A nanobody against an Amphi-Trp domain-containing protein

The target was an Amphi-Trp domain-containing protein from Streptomyces: MTQIEVRVTGGADSEEELRSLLRWLKADDDIGRGVHGVLASSEPARPDHLGVLLDLISLGVSGGLSAAQLSLAIDQWRAGRRGARRVTLRRDGWEIEVDGADARTVREIAELLREHTDEEQGDAGGPA

The starting binder was a nanobody: EVQLLESGGGEVQPGGSLRLSCAASGFSISGYYMSWYRQAPGKQREWVSTIRLGNPTEYAESVKGRFTISRDNAKNTLYLQMSSLRAEDTAVYYCAARPVIRIGGVLVSRLGEDYWGQGTLVTVKP

A model of the two together, with the target as the first chain:
Amino acid sequence: MTQIEVRVTGGADSEEELRSLLRWLKADDDIGRGVHGVLASSEPARPDHLGVLLDLISLGVSGGLSAAQLSLAIDQWRAGRRGARRVTLRRDGWEIEVDGADARTVREIAELLREHTDEEQGDAGGPA
Amino acid sequence: EVQLLESGGGEVQPGGSLRLSCAASGFSISGYYMSWYRQAPGKQREWVSTIRLGNPTEYAESVKGRFTISRDNAKNTLYLQMSSLRAEDTAVYYCAARPVIRIGGVLVSRLGEDYWGQGTLVTVKP
């Protein structure tokens, strides 16, 4: 199972946005059976606060589901939201920011990610 | 040839303000994710802030509310406005650029900055 980090910016309540997105992905007829996700924090819990920094989905993906297929489903979720949302997917040193995907774009992204993941494993910048 | 040149560093009292600039040449910053990093003596370089295409901004928790990243594409210059400075903000500040490819409705990039500036020193006196 491949792990993908999913983040959302642009909403007023990051945790609520992440929960909404995770429910959407799990309900999708084409990808829902192949995903399992939990909300997580990029930082450790503070001693005087518990669970306050849930800022990403750690998404497990099975069955060859690609980041490009996820991008299309995410864009459909974005289209139903009021206001702009930016969603990012990170895996294996690559980042995709979803800004309005369609089926042709999804295929082109999948090809680019395959071309750039063989033997190219620089991890100098890291996520925030 | 690509160059990033930081300026505006200096000494400042706690609670003070500075504005850093990063002049880019050899490429247009409008097609890049632009970032600030800092490195205090004896510590690892840490991410401070990023401005993405279309100007969404992101900040490390330690600087949120005190620092503001911005850019002027016409001057090809990235800025960092720093306010309410503290002793722990003392560091060499670097600007960095990461290229981005737009494919329809998505932006694709490899994590890791391709270009780095030489840095500008900010010292906040105790």

The site comprised target strands bearing R90, W94, E95 and E97, their adjoining loops, and a helix bearing T105 and E108. The binder's CDR3 loop ran alongside target residues G93 to G100, pairing backbone to backbone, while CDR1 and CDR2 added side-chain contacts. Residues are numbered sequentially along each chain, not by an antibody scheme. All structures and binding outcomes were computer predictions, and none was measured.

Round 1 made the change S109A in the starting binder, which served as the initial working design. The serine had shared a backbone hydrogen bond with target E95. With alanine in place, the binder was predicted to underperform the working design. It could not be placed reliably on the target. Since alanine retains the same backbone groups, the serine side chain may have helped shape the loop.

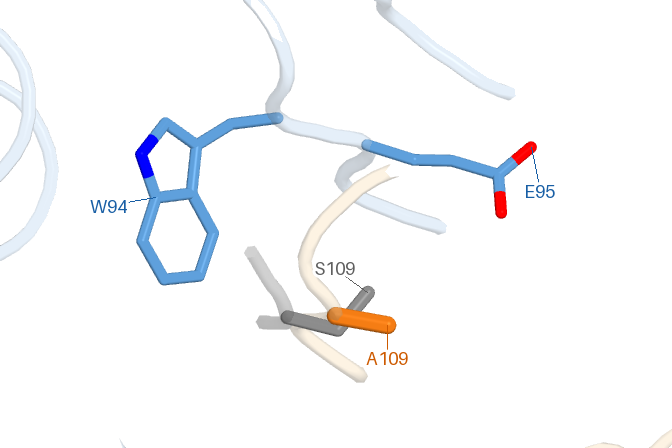
Binder S109A beside target W94 and E95, with the old side chain gray, the new one orange and target residues blue. Only one of the repeated predictions is pictured each time, with dashes for its possible hydrogen bonds; only those that persist from model to model count as bonds in the text.

Round 2 tried R110Y, replacing a binder arginine that lay against target W94. Predicted binding went down. The tyrosine rested on target G93 instead, suggesting that the long arginine chain was better suited to the tryptophan ring.

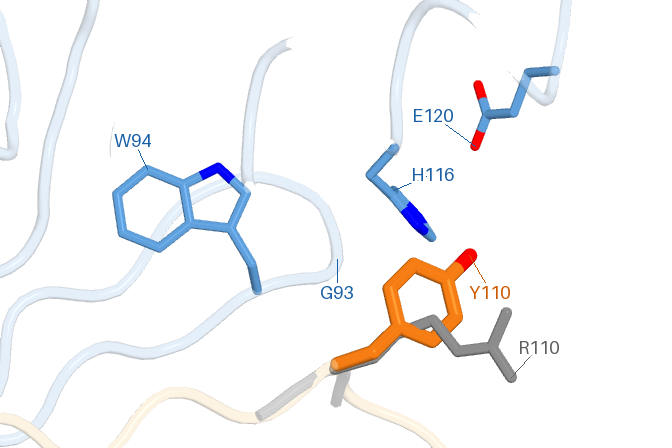
Binder R110Y with target G93, W94, H116 and E120.

Round 3 introduced I103V where the binder's isoleucine had touched target T105, E108, I109 and L112. This variant was predicted to bind about as tightly as the working design, and it was not kept. Valine touched only target E108, so the wider contact with the helix seemed dispensable.

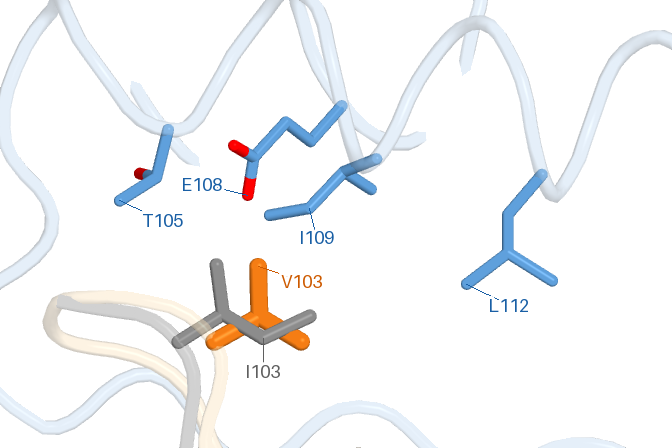
Binder I103V with target T105, E108, I109 and L112.

Round 4 changed the same helix-facing isoleucine with I103D. With aspartate there, the binder was predicted to fall far short of the working design. No dependable pose emerged. A negative charge probably suited neither the helix's hydrophobic residues nor target E108.

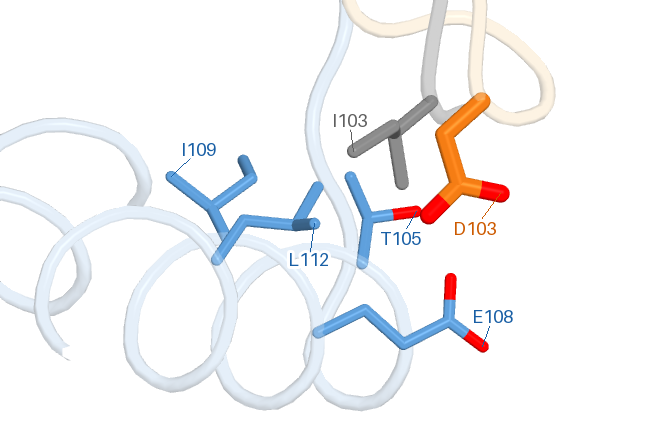
Binder I103D, laid onto the earlier pose, with target T105, E108, I109 and L112.

Round 5 combined P56E, R102N and G112Y. Binder P56 had rested on target R86, binder R102 had formed a salt bridge with target D99, and binder G112 had no steady partner. Computed binding dropped sharply, and the binder's placement became uncertain. Lost charge pairing or altered loop shape could have contributed, but no single change could be blamed.

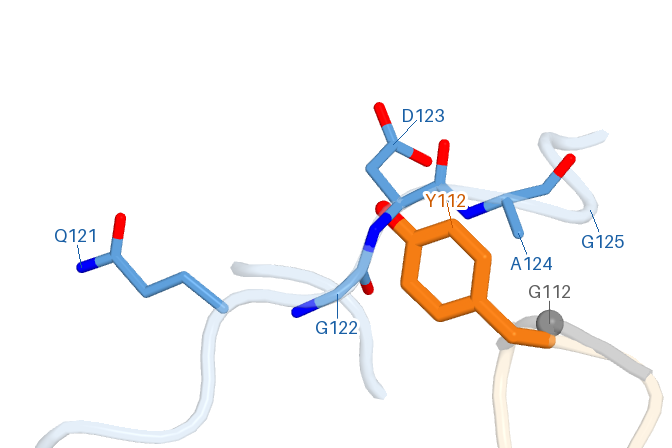
Binder G112Y, laid onto the earlier pose, with target Q121 through G125.

Round 6 tested S109W at the binder serine whose backbone paired with target E95. The variant was predicted to bind far more loosely, with no trustworthy pose. Tryptophan may have crowded the paired strands. Size alone could not explain this position, however, because the smaller alanine had also lost ground.

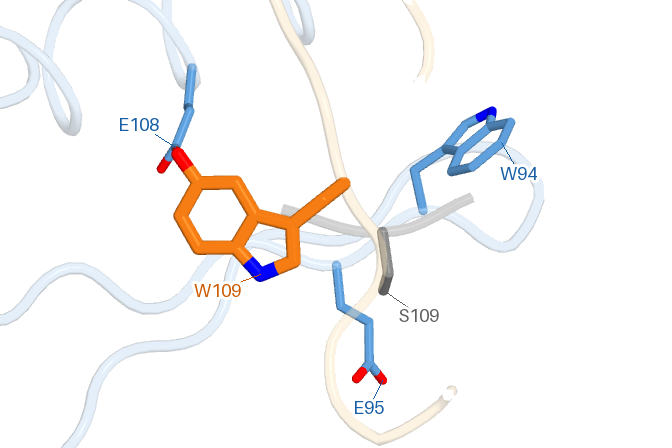
Binder S109W with target W94, E95 and E108.

Round 7 joined R52F, R102G and V108N. Binder R52 had formed salt bridges with target E95 and E97, binder R102 had paired with target D99, and binder V108 had leaned on target W94. With these changes in place, the binder was expected to trail the working design badly. Its position was unresolved. Charge pairing and a hydrophobic side chain had been removed together, so their costs could not be separated.

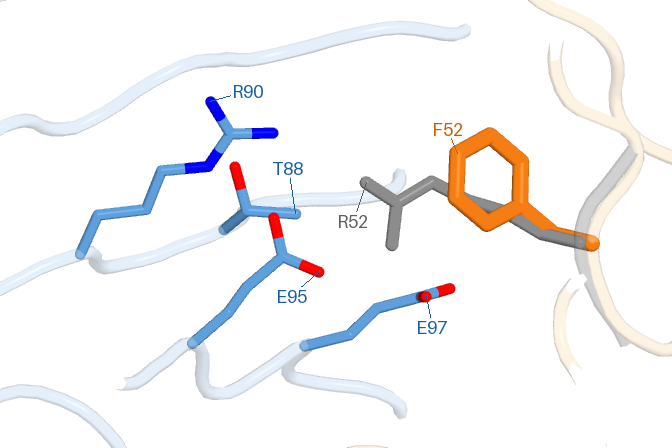
Binder R52F, laid onto the earlier pose, with target T88, R90, E95 and E97.

Round 8 made L111A. The binder's leucine had nestled against target R90, G93 and E95, with a backbone hydrogen bond to that glycine. Modelled binding fell steeply, and no reliable arrangement was found. A methyl group was probably too small to cover this patch and steady the end of the paired segment.

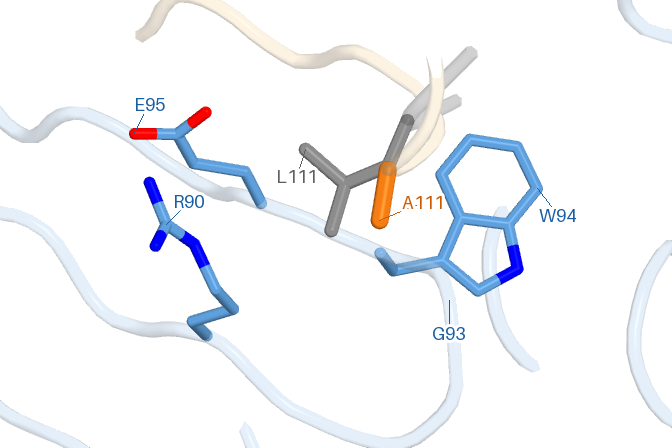
Binder L111A with target R90, G93, W94 and E95.

Round 9 combined Y33M, G105I and V106T. Binder Y33 had hydrogen-bonded to target E97, binder G105 had paired with the backbone of target D99 and G100, and binder V106 had touched target I96 and I109. The variant was predicted to hold the target much more weakly, and its pose was uncertain. The lost hydroxyl, the branched bulk replacing glycine and the added polarity were all possible causes.

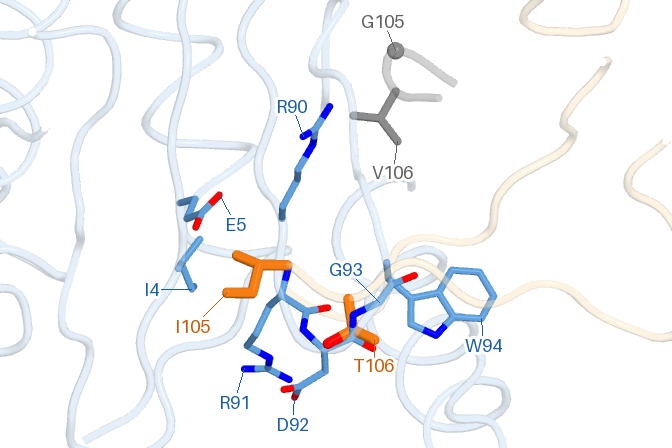
Binder G105I and V106T, laid onto the earlier pose, with target I4, E5 and R90 through W94.

Round 10 tried G105S alone, at the binder glycine paired with target D99 and G100. With serine in place, the binder was predicted to outbind the working design, and the change was carried forward. Serine kept the backbone bond to target D99, lay against target G100 and gained hydrogen bonds to target D102 and T105. Nearby, binder V106 exchanged target I109 for E97 and E108, and binder V108 also reached target E108. A small polar side chain seemed to suit the loop leading into the target's helix.

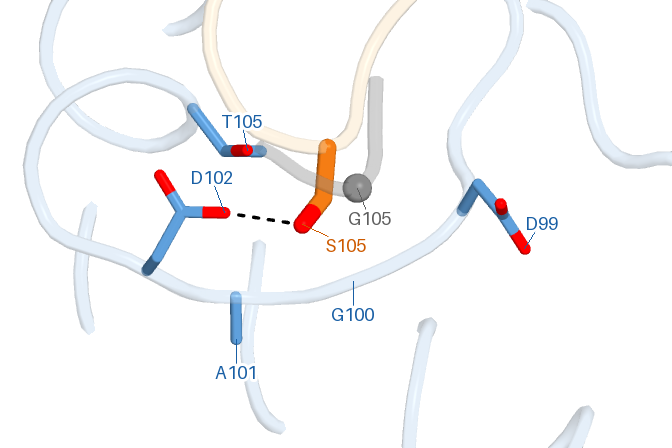
Binder G105S with target D99, G100, A101, D102 and T105.

Round 11 introduced R52H. The binder's arginine had bridged target E95 and E97, despite lying near the like charge of target R90. Predicted binding went far down. Histidine made only a hydrogen bond to target E97. Binder S105 also lost a hydrogen bond to target D102, and binder V106 slipped from target E97 and E108 back to I109. Shorter and mostly neutral, histidine probably could not serve the acidic patch as arginine had.

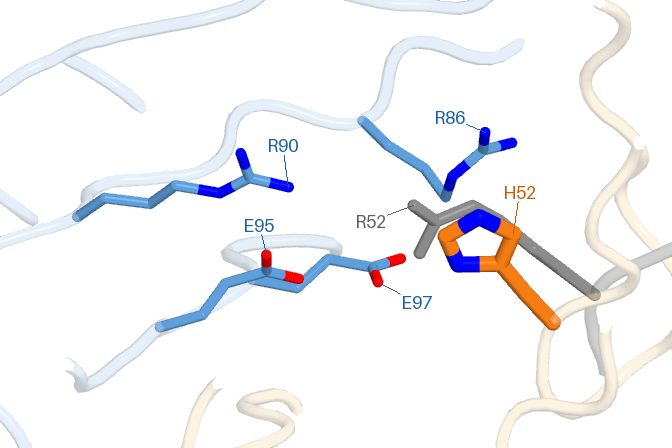
Binder R52H with target R86, R90, E95 and E97.

Round 12 brought together S28D, L53S and L107Y. Binder S28 and L53 had no steady target contacts, whereas binder L107 lay against target E97 and paired with its backbone. This variant was computed to bind far more loosely. No convincing pose was obtained, so contacts could not show which change was responsible.

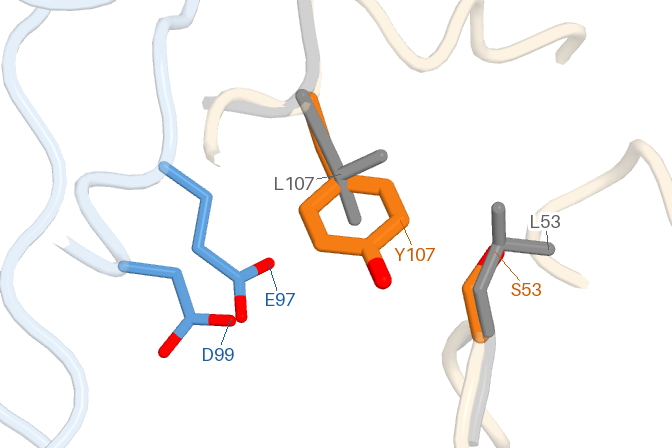
Binder L107Y and L53S with target E97 and D99.

Round 13 tested L111I at the binder leucine resting on target R90, G93 and E95. With isoleucine there, the binder was predicted to roughly match the working design, which kept its leucine. Isoleucine preserved the packing and the backbone bond, and also touched target W94. Taken with the alanine result, this suggested that hydrophobic bulk mattered more than exact shape.

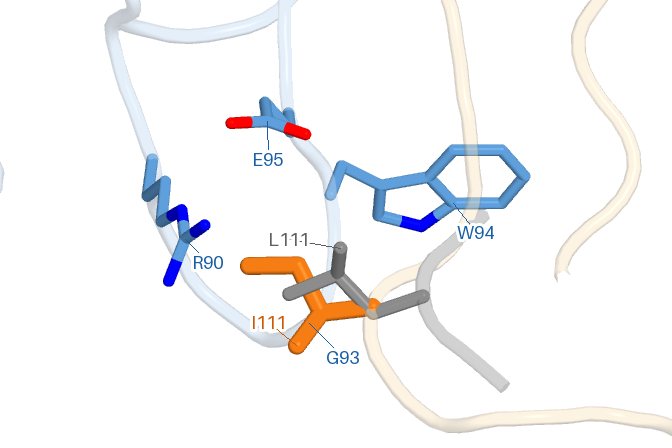
Binder L111I with target R90, G93, W94 and E95.

Round 14 made R98N, replacing a binder arginine that formed a salt bridge with target E95. Computed binding was down by a wide margin, and the complex had no well-defined arrangement. Asparagine presumably lacked the charge and reach to engage that glutamate.

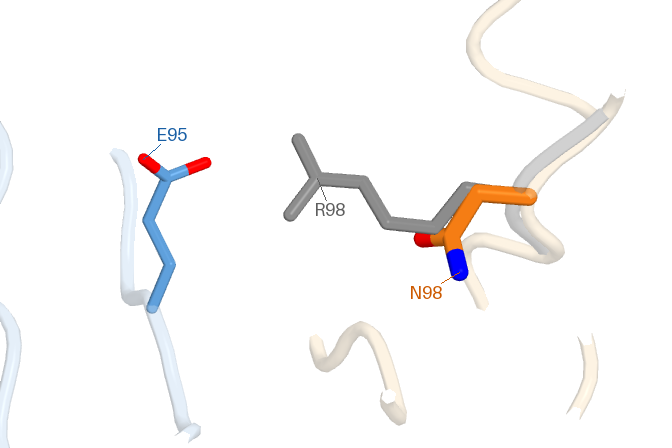
Binder R98N, laid onto the earlier pose, with target E95.

Round 15 tried P99E at a binder proline with no steady target contact. The variant was predicted to bind more tightly and became the working design. Glutamate had no steady partner either, so contacts did not explain the gain. Removing proline's backbone constraint may have helped CDR3 settle.

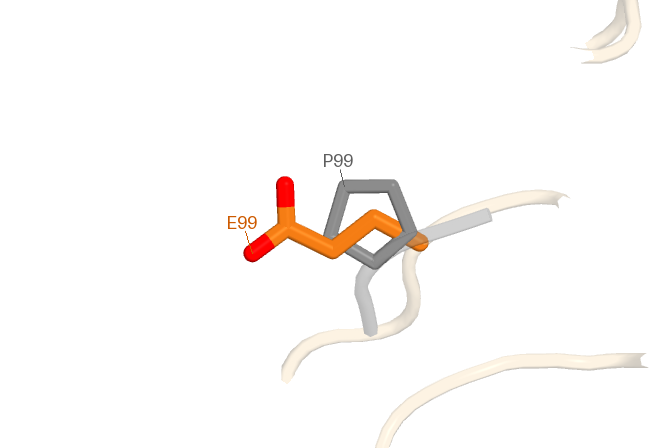
Binder P99E, with no target residue close enough to be drawn.

Round 16 combined G54F, V106A and L107Y. Binder G54 had no steady partner, binder V106 touched target I96, E97, T105 and E108, and binder L107 lay along target E97. With these changes in place, the binder was predicted to surpass the working design, and all were kept. Phenylalanine only grazed target R86, alanine rested on target T105 with a backbone hydrogen bond to it, and tyrosine preserved the packing and backbone pairing with target E97. Binder P56 and S105 gained packing against target G10 and D99, respectively. The loop may have seated more closely, though no change could be credited alone. L107Y, also present in round 12, was evidently tolerable in this company.

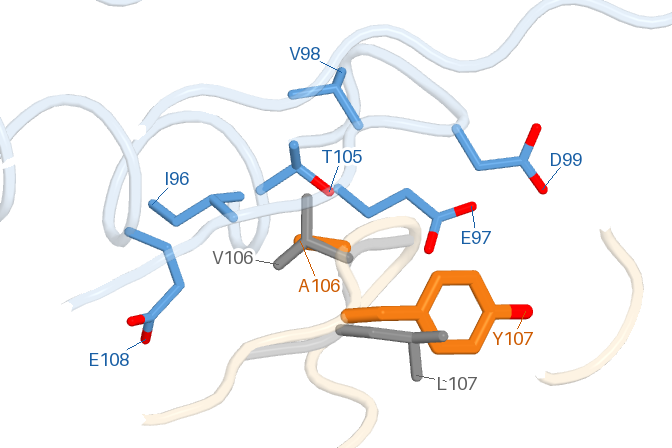
Binder V106A and L107Y with target I96 through D99, T105 and E108.

The best design carried G54F, P99E, G105S, V106A and L107Y. It had a confidently modelled interface and was predicted to bind far better than the start. Its sequence was: EVQLLESGGGEVQPGGSLRLSCAASGFSISGYYMSWYRQAPGKQREWVSTIRLFNPTEYAESVKGRFTISRDNAKNTLYLQMSSLRAEDTAVYYCAAREVIRIGSAYVSRLGEDYWGQGTLVTVKP

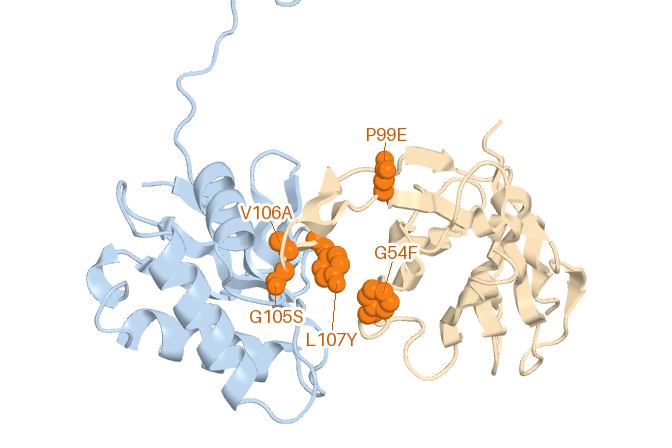
The whole final complex, with the target pale blue, the binder pale orange and side chains that differ from the start as orange spheres.

The predictions favored a binder whose residues 105, 107, 109 and 111 paired with the backbone of target D99, E97, E95 and G93, with arginines at binder positions 52 and 98 engaging the target's glutamates. Along CDR3, they favored serine at 105 and 109, arginine at 110 against target W94, isoleucine or valine at 103, and leucine or isoleucine at 111. Glutamate was preferred to proline at binder position 99, while binder F54, A106 and Y107 were supported only as a set. The binder changes to avoid, by these predictions, were replacing those arginines with neutral residues, placing an acid at 103, shrinking 111 to alanine, and exchanging S109 for alanine or tryptophan.